The starting design is a 66-residue minibinder that lays two helices against LolB, an outer-membrane lipoprotein from Tibeticola.

Target sequence: MKRRCWLLAAGGMLLVGCATTPRPDTIQPALGRHNHWQGRFALRVDDGQDQAFYAPFELHGNMQEAWLRLYSPIGTVLAELRWGPGGAQLNRDGRIELYDSPESMSEALLGTRIPFAAWFDWLDGIPTEAPGWAVDLANYPMGRLHAVRTDPQPSVDLRIILEDARSS

Starting binder: MSKEERREWSREALKLYIREYLEYLEERARSGGDGEMDEFEEELMEDFVRVALLNILESEERRRRR

Predicted structure:
């Protein structure tokens, strides 16, 4: 009565190997908390000002203390957002501006307050609620996440292509 | 950062990524379409190219005095 001995295993053993799957090794994103992420983000604020940002990013830390770097296509640091117990600092091309919080800093640079507490959770695959935001993590195993804020206006669309996440 | 500075920053960033996206499309076409952009990434890039083009066209209109 063990029909398991079947079939499944033998079928595709020919391994034609024409697989063009760069990540066929089925490595899933590590479960648990991370403190370092790399990827690309896209942000659009629908306020009639044509504010949209797309950049490779590198994020390190947690909600209490972190840095976020945004890169050019050739790897130059376009901006660095850094925050901790002493406040928040935006550095663009050597020009430094101080902010009271990472949220006010993101509003100045990107046109909207990023809910960083929830954002760190979303980057770990945890669908933590943020007021006015809806997050879609169905494709998180593929490194994709999509979050939309519809309240308050203007609406905000945030998409992330996550390419690396690690604990150290 | 002022609203005007943010708009300029946004526009310059988008120009850099339009160039990158066009290079990607060209390489995909030369390699027979075996690029690895999935549907999510493709929709994102198409949306950003559209926004960037509209931004550029609007900027050109402002430069022309009526």
């Amino acid at each position: 009565m063990k029909r398991r001995c079947w079939l499944l295993a033998a079928g595709g053993m020919l391994l034609v190997g024409c697989a063009t799957t760069p990540r066929p090794d089925t490595i899933q994103p590590a479960l648990g908390r991370h403190n370092h992420w790399q990827g690309r983000f896209a942000l659009r604020v629908d306020d009639g000002q044509d504010q949209a940002f797309y950049a490779p990013f590198e994020l390190h830390g947690n909600m209490q203390e972190a840095w976020l770097r945004l890169y050019s296509p050739i790897g130059t640091v376009l901006a660095e957002l850094r925050w901790g117990p002493g406040g928040a600092q935006l550095n663009r091309d050597g020009r430094i501006e101080l902010y009271d919080s990472p949220e006010s800093m993101s509003e100045a640079l990107l046109g909207t307050r990023i809910p960083f507490a929830a954002w760190f959770d979303w980057l770990d695959g945890i669908p933590t609620e943020a007021p006015g935001w809806a997050v879609d993590l169905a494709n998180y195993p593929m490194g994709r996440l999509h979050a939309v804020r519809t309240d308050p206006q203007p609406s905000v669309d945030l998409r992330i292509i996550l390419e690396d996440a690690r604990s150290s | 950062m002022s609203k005007e500075e943010r708009r300029e920053w946004s526009r310059e960033a988008l120009k850099l990524y339009i160039r990158e996206y066009l290079e990607y499309l060209e390489e995909r076409a030369r390699s027979g379409g075996d690029g690895e952009m999935d549907e999510f990434e493709e929709e994102l890039m198409e949306d950003f190219v559209r926004v960037a083009l509209l931004n550029i066209l609007e900027s050109e209109e402002r430069r022309r005095r009526r």

Binder helix 1 runs past target Leu109, Phe53 and Pro73, while helix 2 covers the strands bearing target Ala42, Tyr54 and Ile161, with arginines nearby. All structures and outcomes here are model predictions, not experimental results. Each mutant is compared with the baseline, the best design so far.

The first mutant combines Y17S and D38E. Binder Tyr17 rests against target Tyr54 and Pro73 and hydrogen-bonds to the Tyr71 backbone; Asp38, in the binder's loop, pairs with target Arg144. Upon these substitutions, the complex is predicted to form less readily. No reliable pose emerges, though losing the ring may leave a gap.

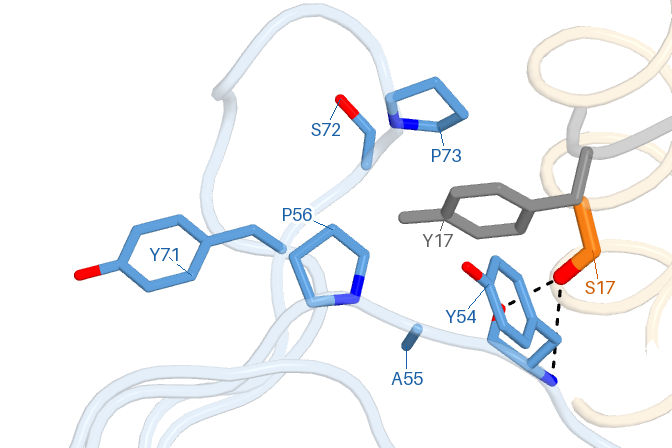
Y17S near target Tyr54, Tyr71 and Pro73, with the old side chain gray, the new one orange and target residues blue. Throughout, dashed lines are the polar contacts of just the one model drawn; the text counts only contacts that most of the models share.

L44M and F48A alter helix 2, where Leu44 touches target Ala42, Tyr54 and Arg159, and Phe48 covers target Ala42 and Ala52 through Tyr54. With both present, the binder's modelled hold tightens, and this becomes the baseline. Met44 additionally reaches target Arg40, Phe41 and Ile161, while Ala48 only grazes target Tyr54. Flexible methionine may fit the sheet better once its bulky neighbor is gone, but the effects are not separated.

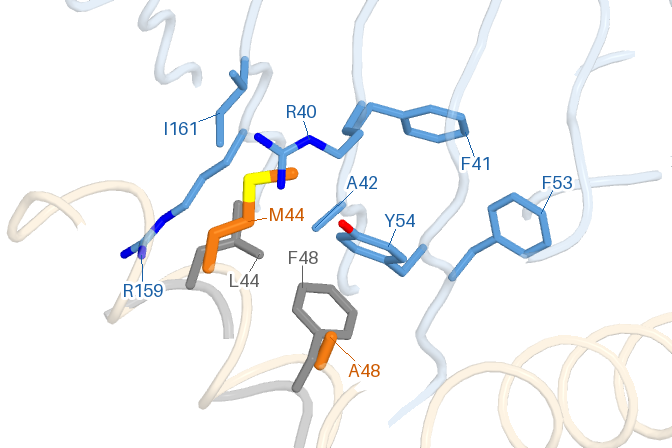
L44M and F48A near target Phe41, Ala42, Tyr54 and Ile161.

E5K reverses a helix 1 charge that pairs with target Arg92 and Arg95, and F40L replaces a helix 2 ring lying on target Arg144, Arg159 and Ile161. When they enter the baseline, predicted binding declines sharply. The mutant has no dependable pose; repulsion between lysine and the arginines is one plausible cause.

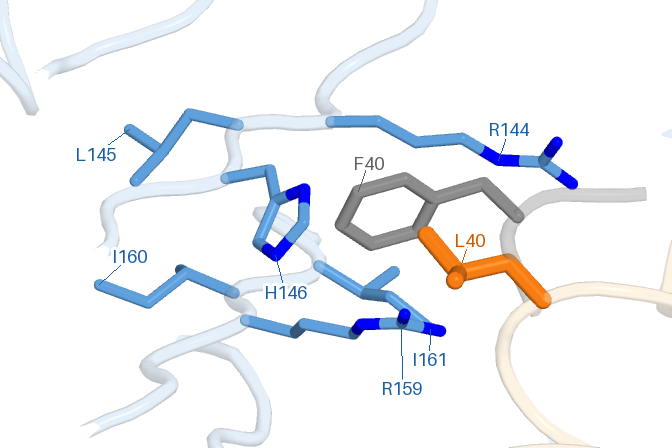
F40L near target Arg144, Arg159 and Ile161.

Next come R6Q, F40M, M44K and M45V. Binder Arg6 lies along target Ala108 to Gly111, while Phe40, Met44 and Met45 cover the sheet around target Ile161 and Tyr54. The complex is predicted to form far less readily. No placement is trustworthy, but lysine would bring positive charge to a largely nonpolar patch flanked by arginines.

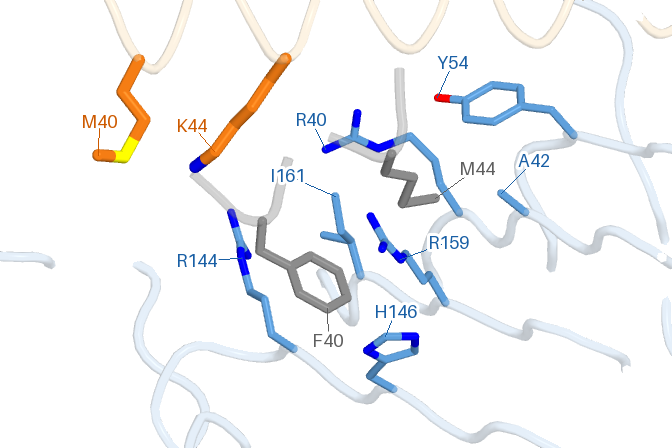
M44K and F40M, laid onto the baseline pose, near target Tyr54, Arg159 and Ile161.

Y17I and M44F replace the binder ring beside target Pro73 and the methionine over target Ala42. With this pair, the computed hold loosens. The binder docks differently: Ile17 keeps only target Tyr54, while Phe44 touches the same residues as methionine did. The branched isoleucine may substitute poorly for a flat ring.

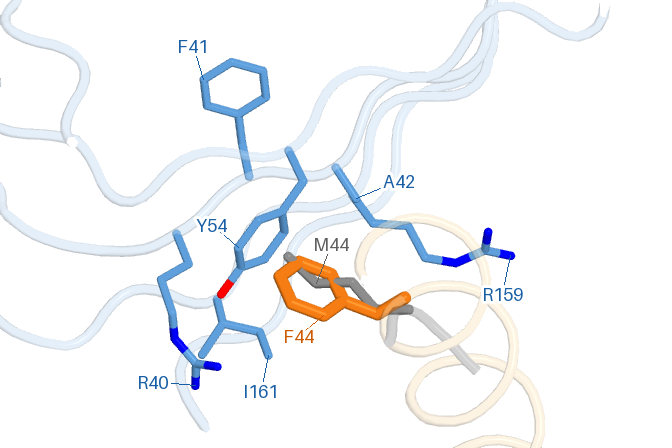
M44F near target Phe41, Ala42 and Tyr54.

M44Y changes that same sheet contact, alongside V51E, at a helix 2 valine touching target Asp50 and Ala52. When both are introduced, predicted binding falls steeply. No credible pose results. Glutamate may repel target Asp50, and tyrosine may be too bulky for the methionine's site.

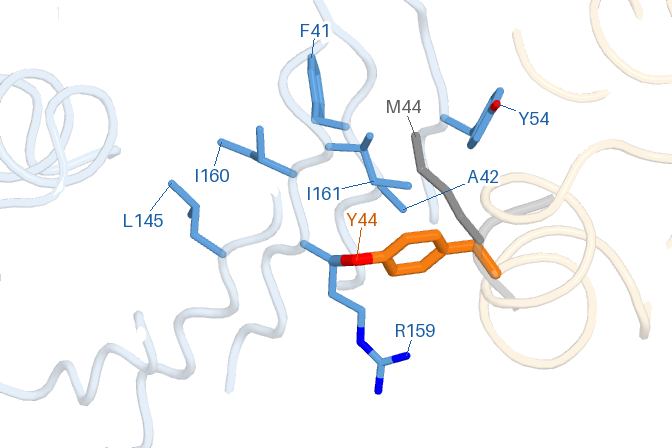
M44Y near target Ala42, Tyr54 and Ile161.

V51S revisits that valine, together with E58R, farther along helix 2, where glutamate has no lasting contact. Upon these substitutions, the complex is expected to form more readily, and both are carried forward. Ser51 still touches target Asp50, and Arg58 forms a salt bridge with it. Matching this acidic loop with a positive charge probably helps, although serine may contribute too.

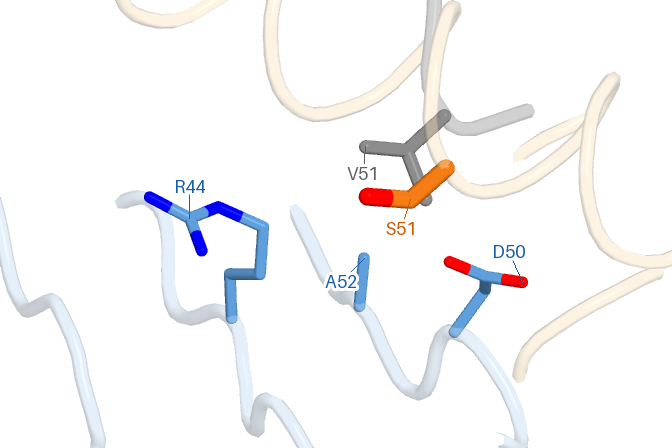
V51S near target Arg44, Asp50 and Ala52.

Another mutant carries L14I, M44F, L54K and R62N. Binder Leu14 touches target Ala52 and Tyr54, Met44 sits on the sheet, Leu54 meets target Asp50, and Arg62 brushes target Gln49. With all four, the modelled hold loosens greatly. Without a reliable pose the cause is unclear, though phenylalanine at 44 again accompanies a loss.

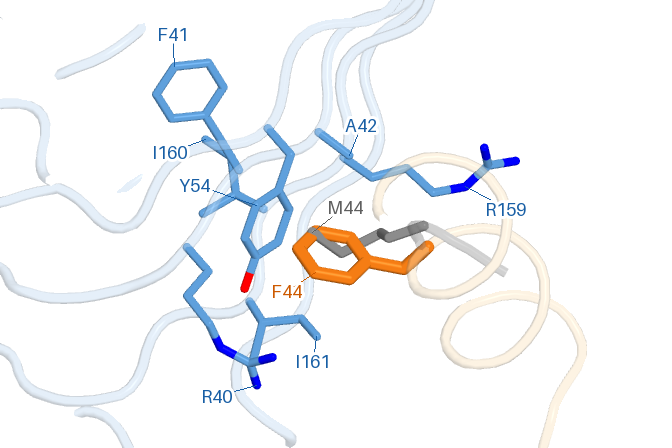
M44F near target Arg40, Ala42 and Ile161.

Y17F removes the hydroxyl from binder Tyr17, which hydrogen-bonds to the backbone of target Tyr71 and Ser72, while F40E replaces the ring on target Arg144 and Arg159. When they are introduced, predicted binding declines. Phe17 retains target Tyr54 and Pro73, and Glu40 pairs with both arginines, but the pose shifts and binder Met1 loses several contacts. Salt bridges may not repay the lost packing on target Leu145 and Ile161.

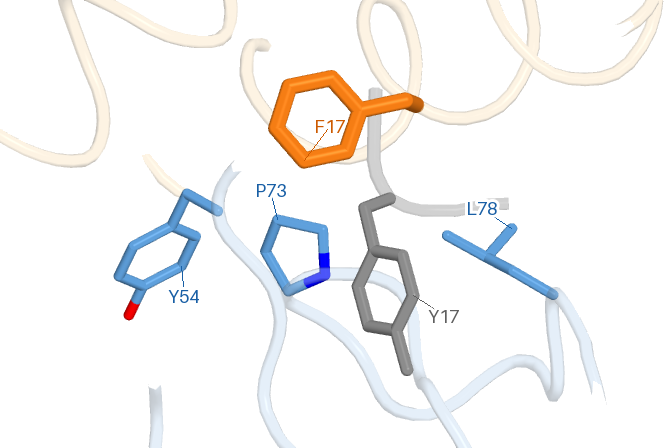
Y17F near target Tyr54, Pro73 and Leu78, with the old binder laid onto the new pose.

E5D shortens the binder acid paired with target Arg92 and Arg95, and F40I replaces the ring over target Ile161. The complex is predicted to form about as readily, so the baseline stays. Asp5 makes no steady contact, and Ile40 touches only target Arg159. In a shifted pose, new hydrogen bonds, including binder Ser10 to target Asp93, may compensate.

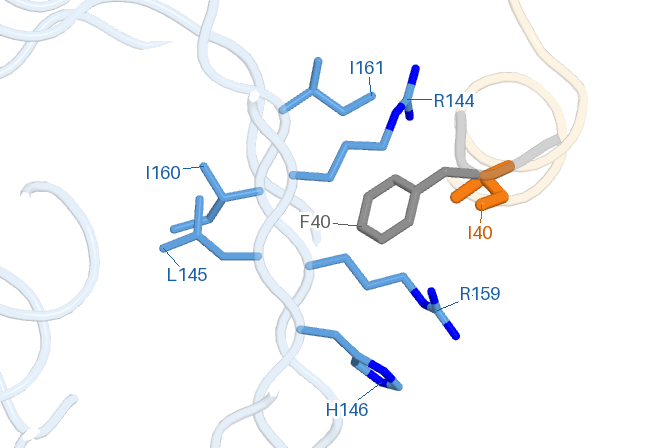
F40I near target Arg144, Arg159 and Ile161.

L16V trims a helix 1 contact with target Pro73, and E43K reverses a helix 2 charge paired with target Arg159. With both present, the computed hold weakens markedly. No convincing pose remains. Lysine could repel the arginine, and valine has less reach and favors helices less than leucine.

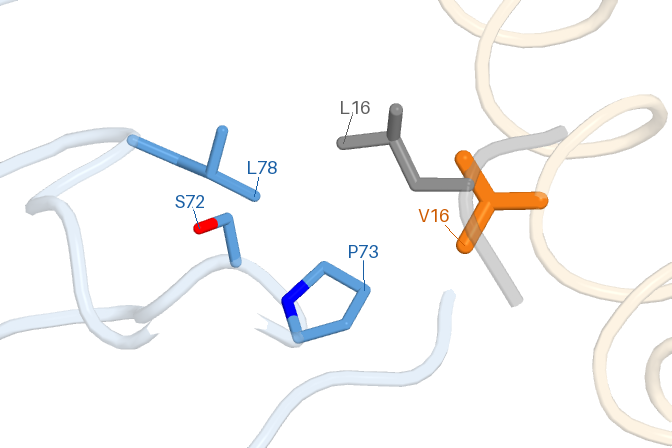
L16V, laid onto the baseline pose, near target Ser72, Pro73 and Leu78.

Y17Q, M45Y, N55K and R58L arrive together. Binder Tyr17 and Met45 both touch target Tyr54, Asn55 skims target Gln49 and Asp50, and Arg58 pairs with that aspartate. Predicted binding drops sharply. The pose is uncertain, and losing either the ring or the salt bridge could matter.

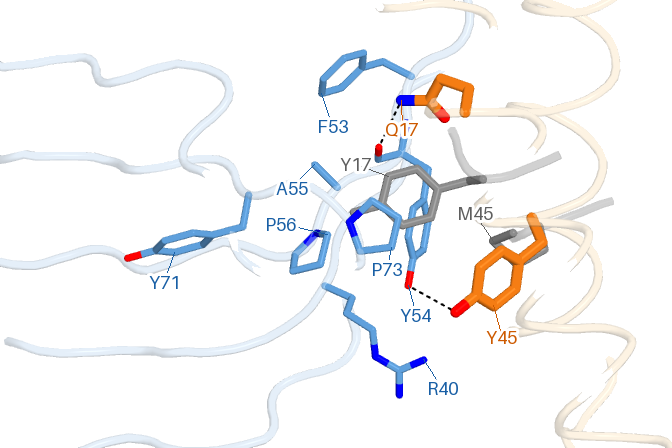
Y17Q and M45Y near target Tyr54, Pro56 and Pro73.

E5S and Y17Q remove the binder acid facing target Arg92 and Arg95 and the ring between target Tyr54 and Pro73. Upon this change, the complex is expected to form far less readily. Ser5 has no steady partner, and Gln17 hardly reaches target Tyr54. Since the E5D mutant lost the same salt bridges without a net cost, the missing ring is the likelier cause.

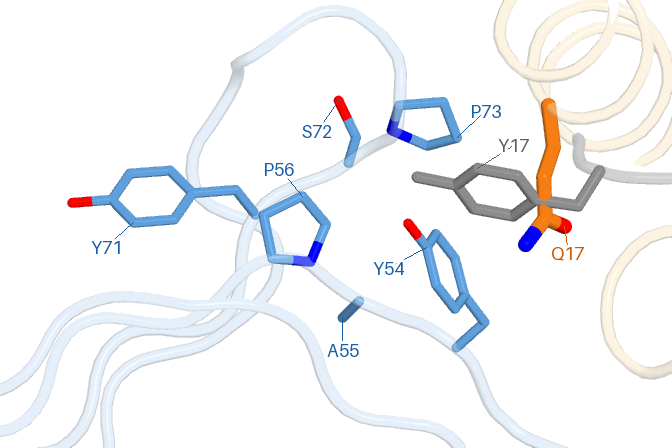
Y17Q near target Tyr54, Ser72 and Pro73.

D38W replaces the binder loop's partner for target Arg144, and N55T alters a light contact with target Gln49 and Asp50. With these present, the modelled hold loosens. The pose shifts, Trp38 meets target Lys2 near the chain's start, and Thr55 has no stable contact. Tryptophan apparently cannot make up for the salt bridge.

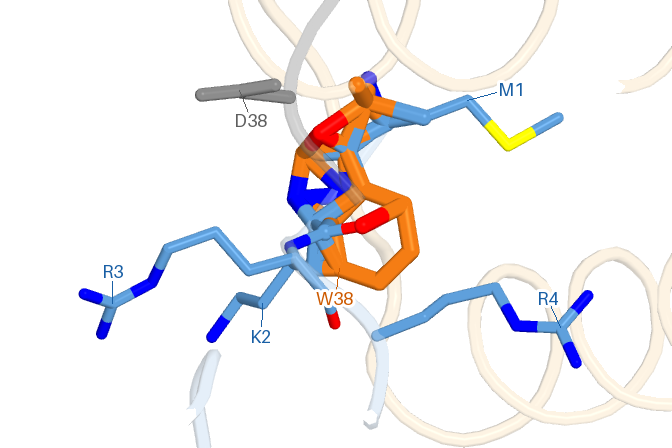
D38W near target Met1 through Arg4, with the old binder laid onto the new pose.

R7Q changes a helix 1 residue that grazes target Gln49 and Gln51, while D38G removes the acid facing target Arg144. When both are introduced, predicted binding declines steeply. Neither new residue holds a contact, and binder Arg6 and Ser10 lose hydrogen bonds to the target. A floppier loop lacking its salt bridge could be responsible.

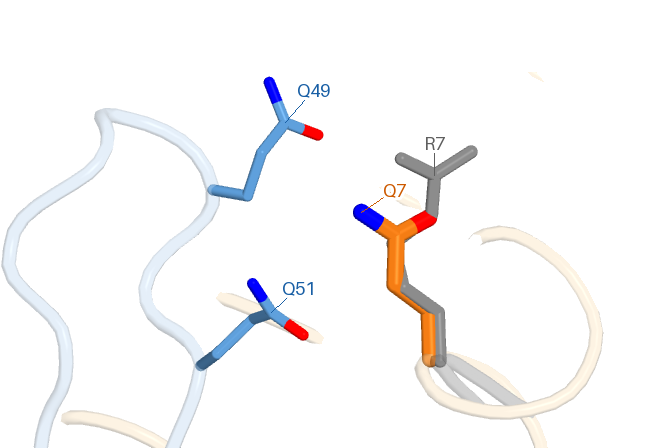
R7Q near target Gln49 and Gln51.

E12R, Y17F, Y24M and E46A form another mutant. Binder Glu12, Tyr24 and Glu46 have no steady target contacts, whereas Tyr17 packs between target Tyr54 and Pro73 and hydrogen-bonds to the backbone there. The complex is predicted to form far more readily, making this the baseline. Arg12 gains a salt bridge to target Asp93, Phe17 keeps only target Tyr54, and Met24 and Ala46 remain uninvolved. The new charge pair is a plausible contributor, but no substitution is isolated. The tyrosine hydroxyl appears dispensable here.

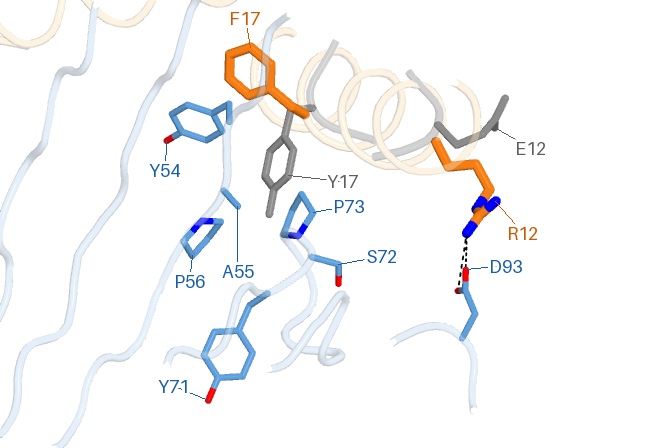
Y17F and E12R near target Tyr54, Pro73 and Asp93.

This last baseline is the best design overall, with predicted binding far better than the start and a confidently modelled interface. It carries E12R, Y17F, Y24M, L44M, E46A, F48A, V51S and E58R.

Final binder: MSKEERREWSRRALKLFIREYLEMLEERARSGGDGEMDEFEEEMMADAVRSALLNILRSEERRRRR

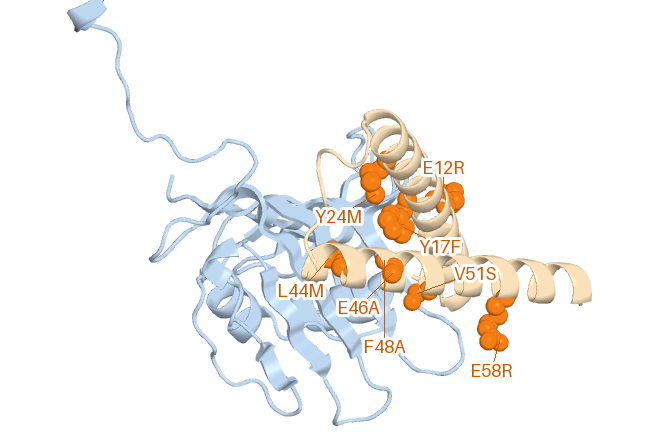
The final complex, with the target pale blue, the binder pale orange and side chains that differ from the start as orange spheres.

The predictions favor a nonpolar center bordered by matched charges. Target Tyr54 and its neighbors suit an aromatic ring at binder position 17 and a flexible methionine at 44, with alanine sufficient at 48. Binder Phe40 covers target Ile161 and the nearby arginines, although isoleucine is tolerated in one shifted pose. Binder Met1, Arg6 and Trp9 gather around target Leu109, and Leu16 meets target Pro73.

At the edges, the favored designs place acids at binder positions 5, 38, 41 and 47, facing target arginines, and arginines at 12 and 58, facing target Asp93 and Asp50. The choices to avoid, each seen only alongside other substitutions, are nonaromatic residues at binder position 17, rings or lysine at 44, replacement of Asp38, lysine at 5 or 43, and an acid at 51.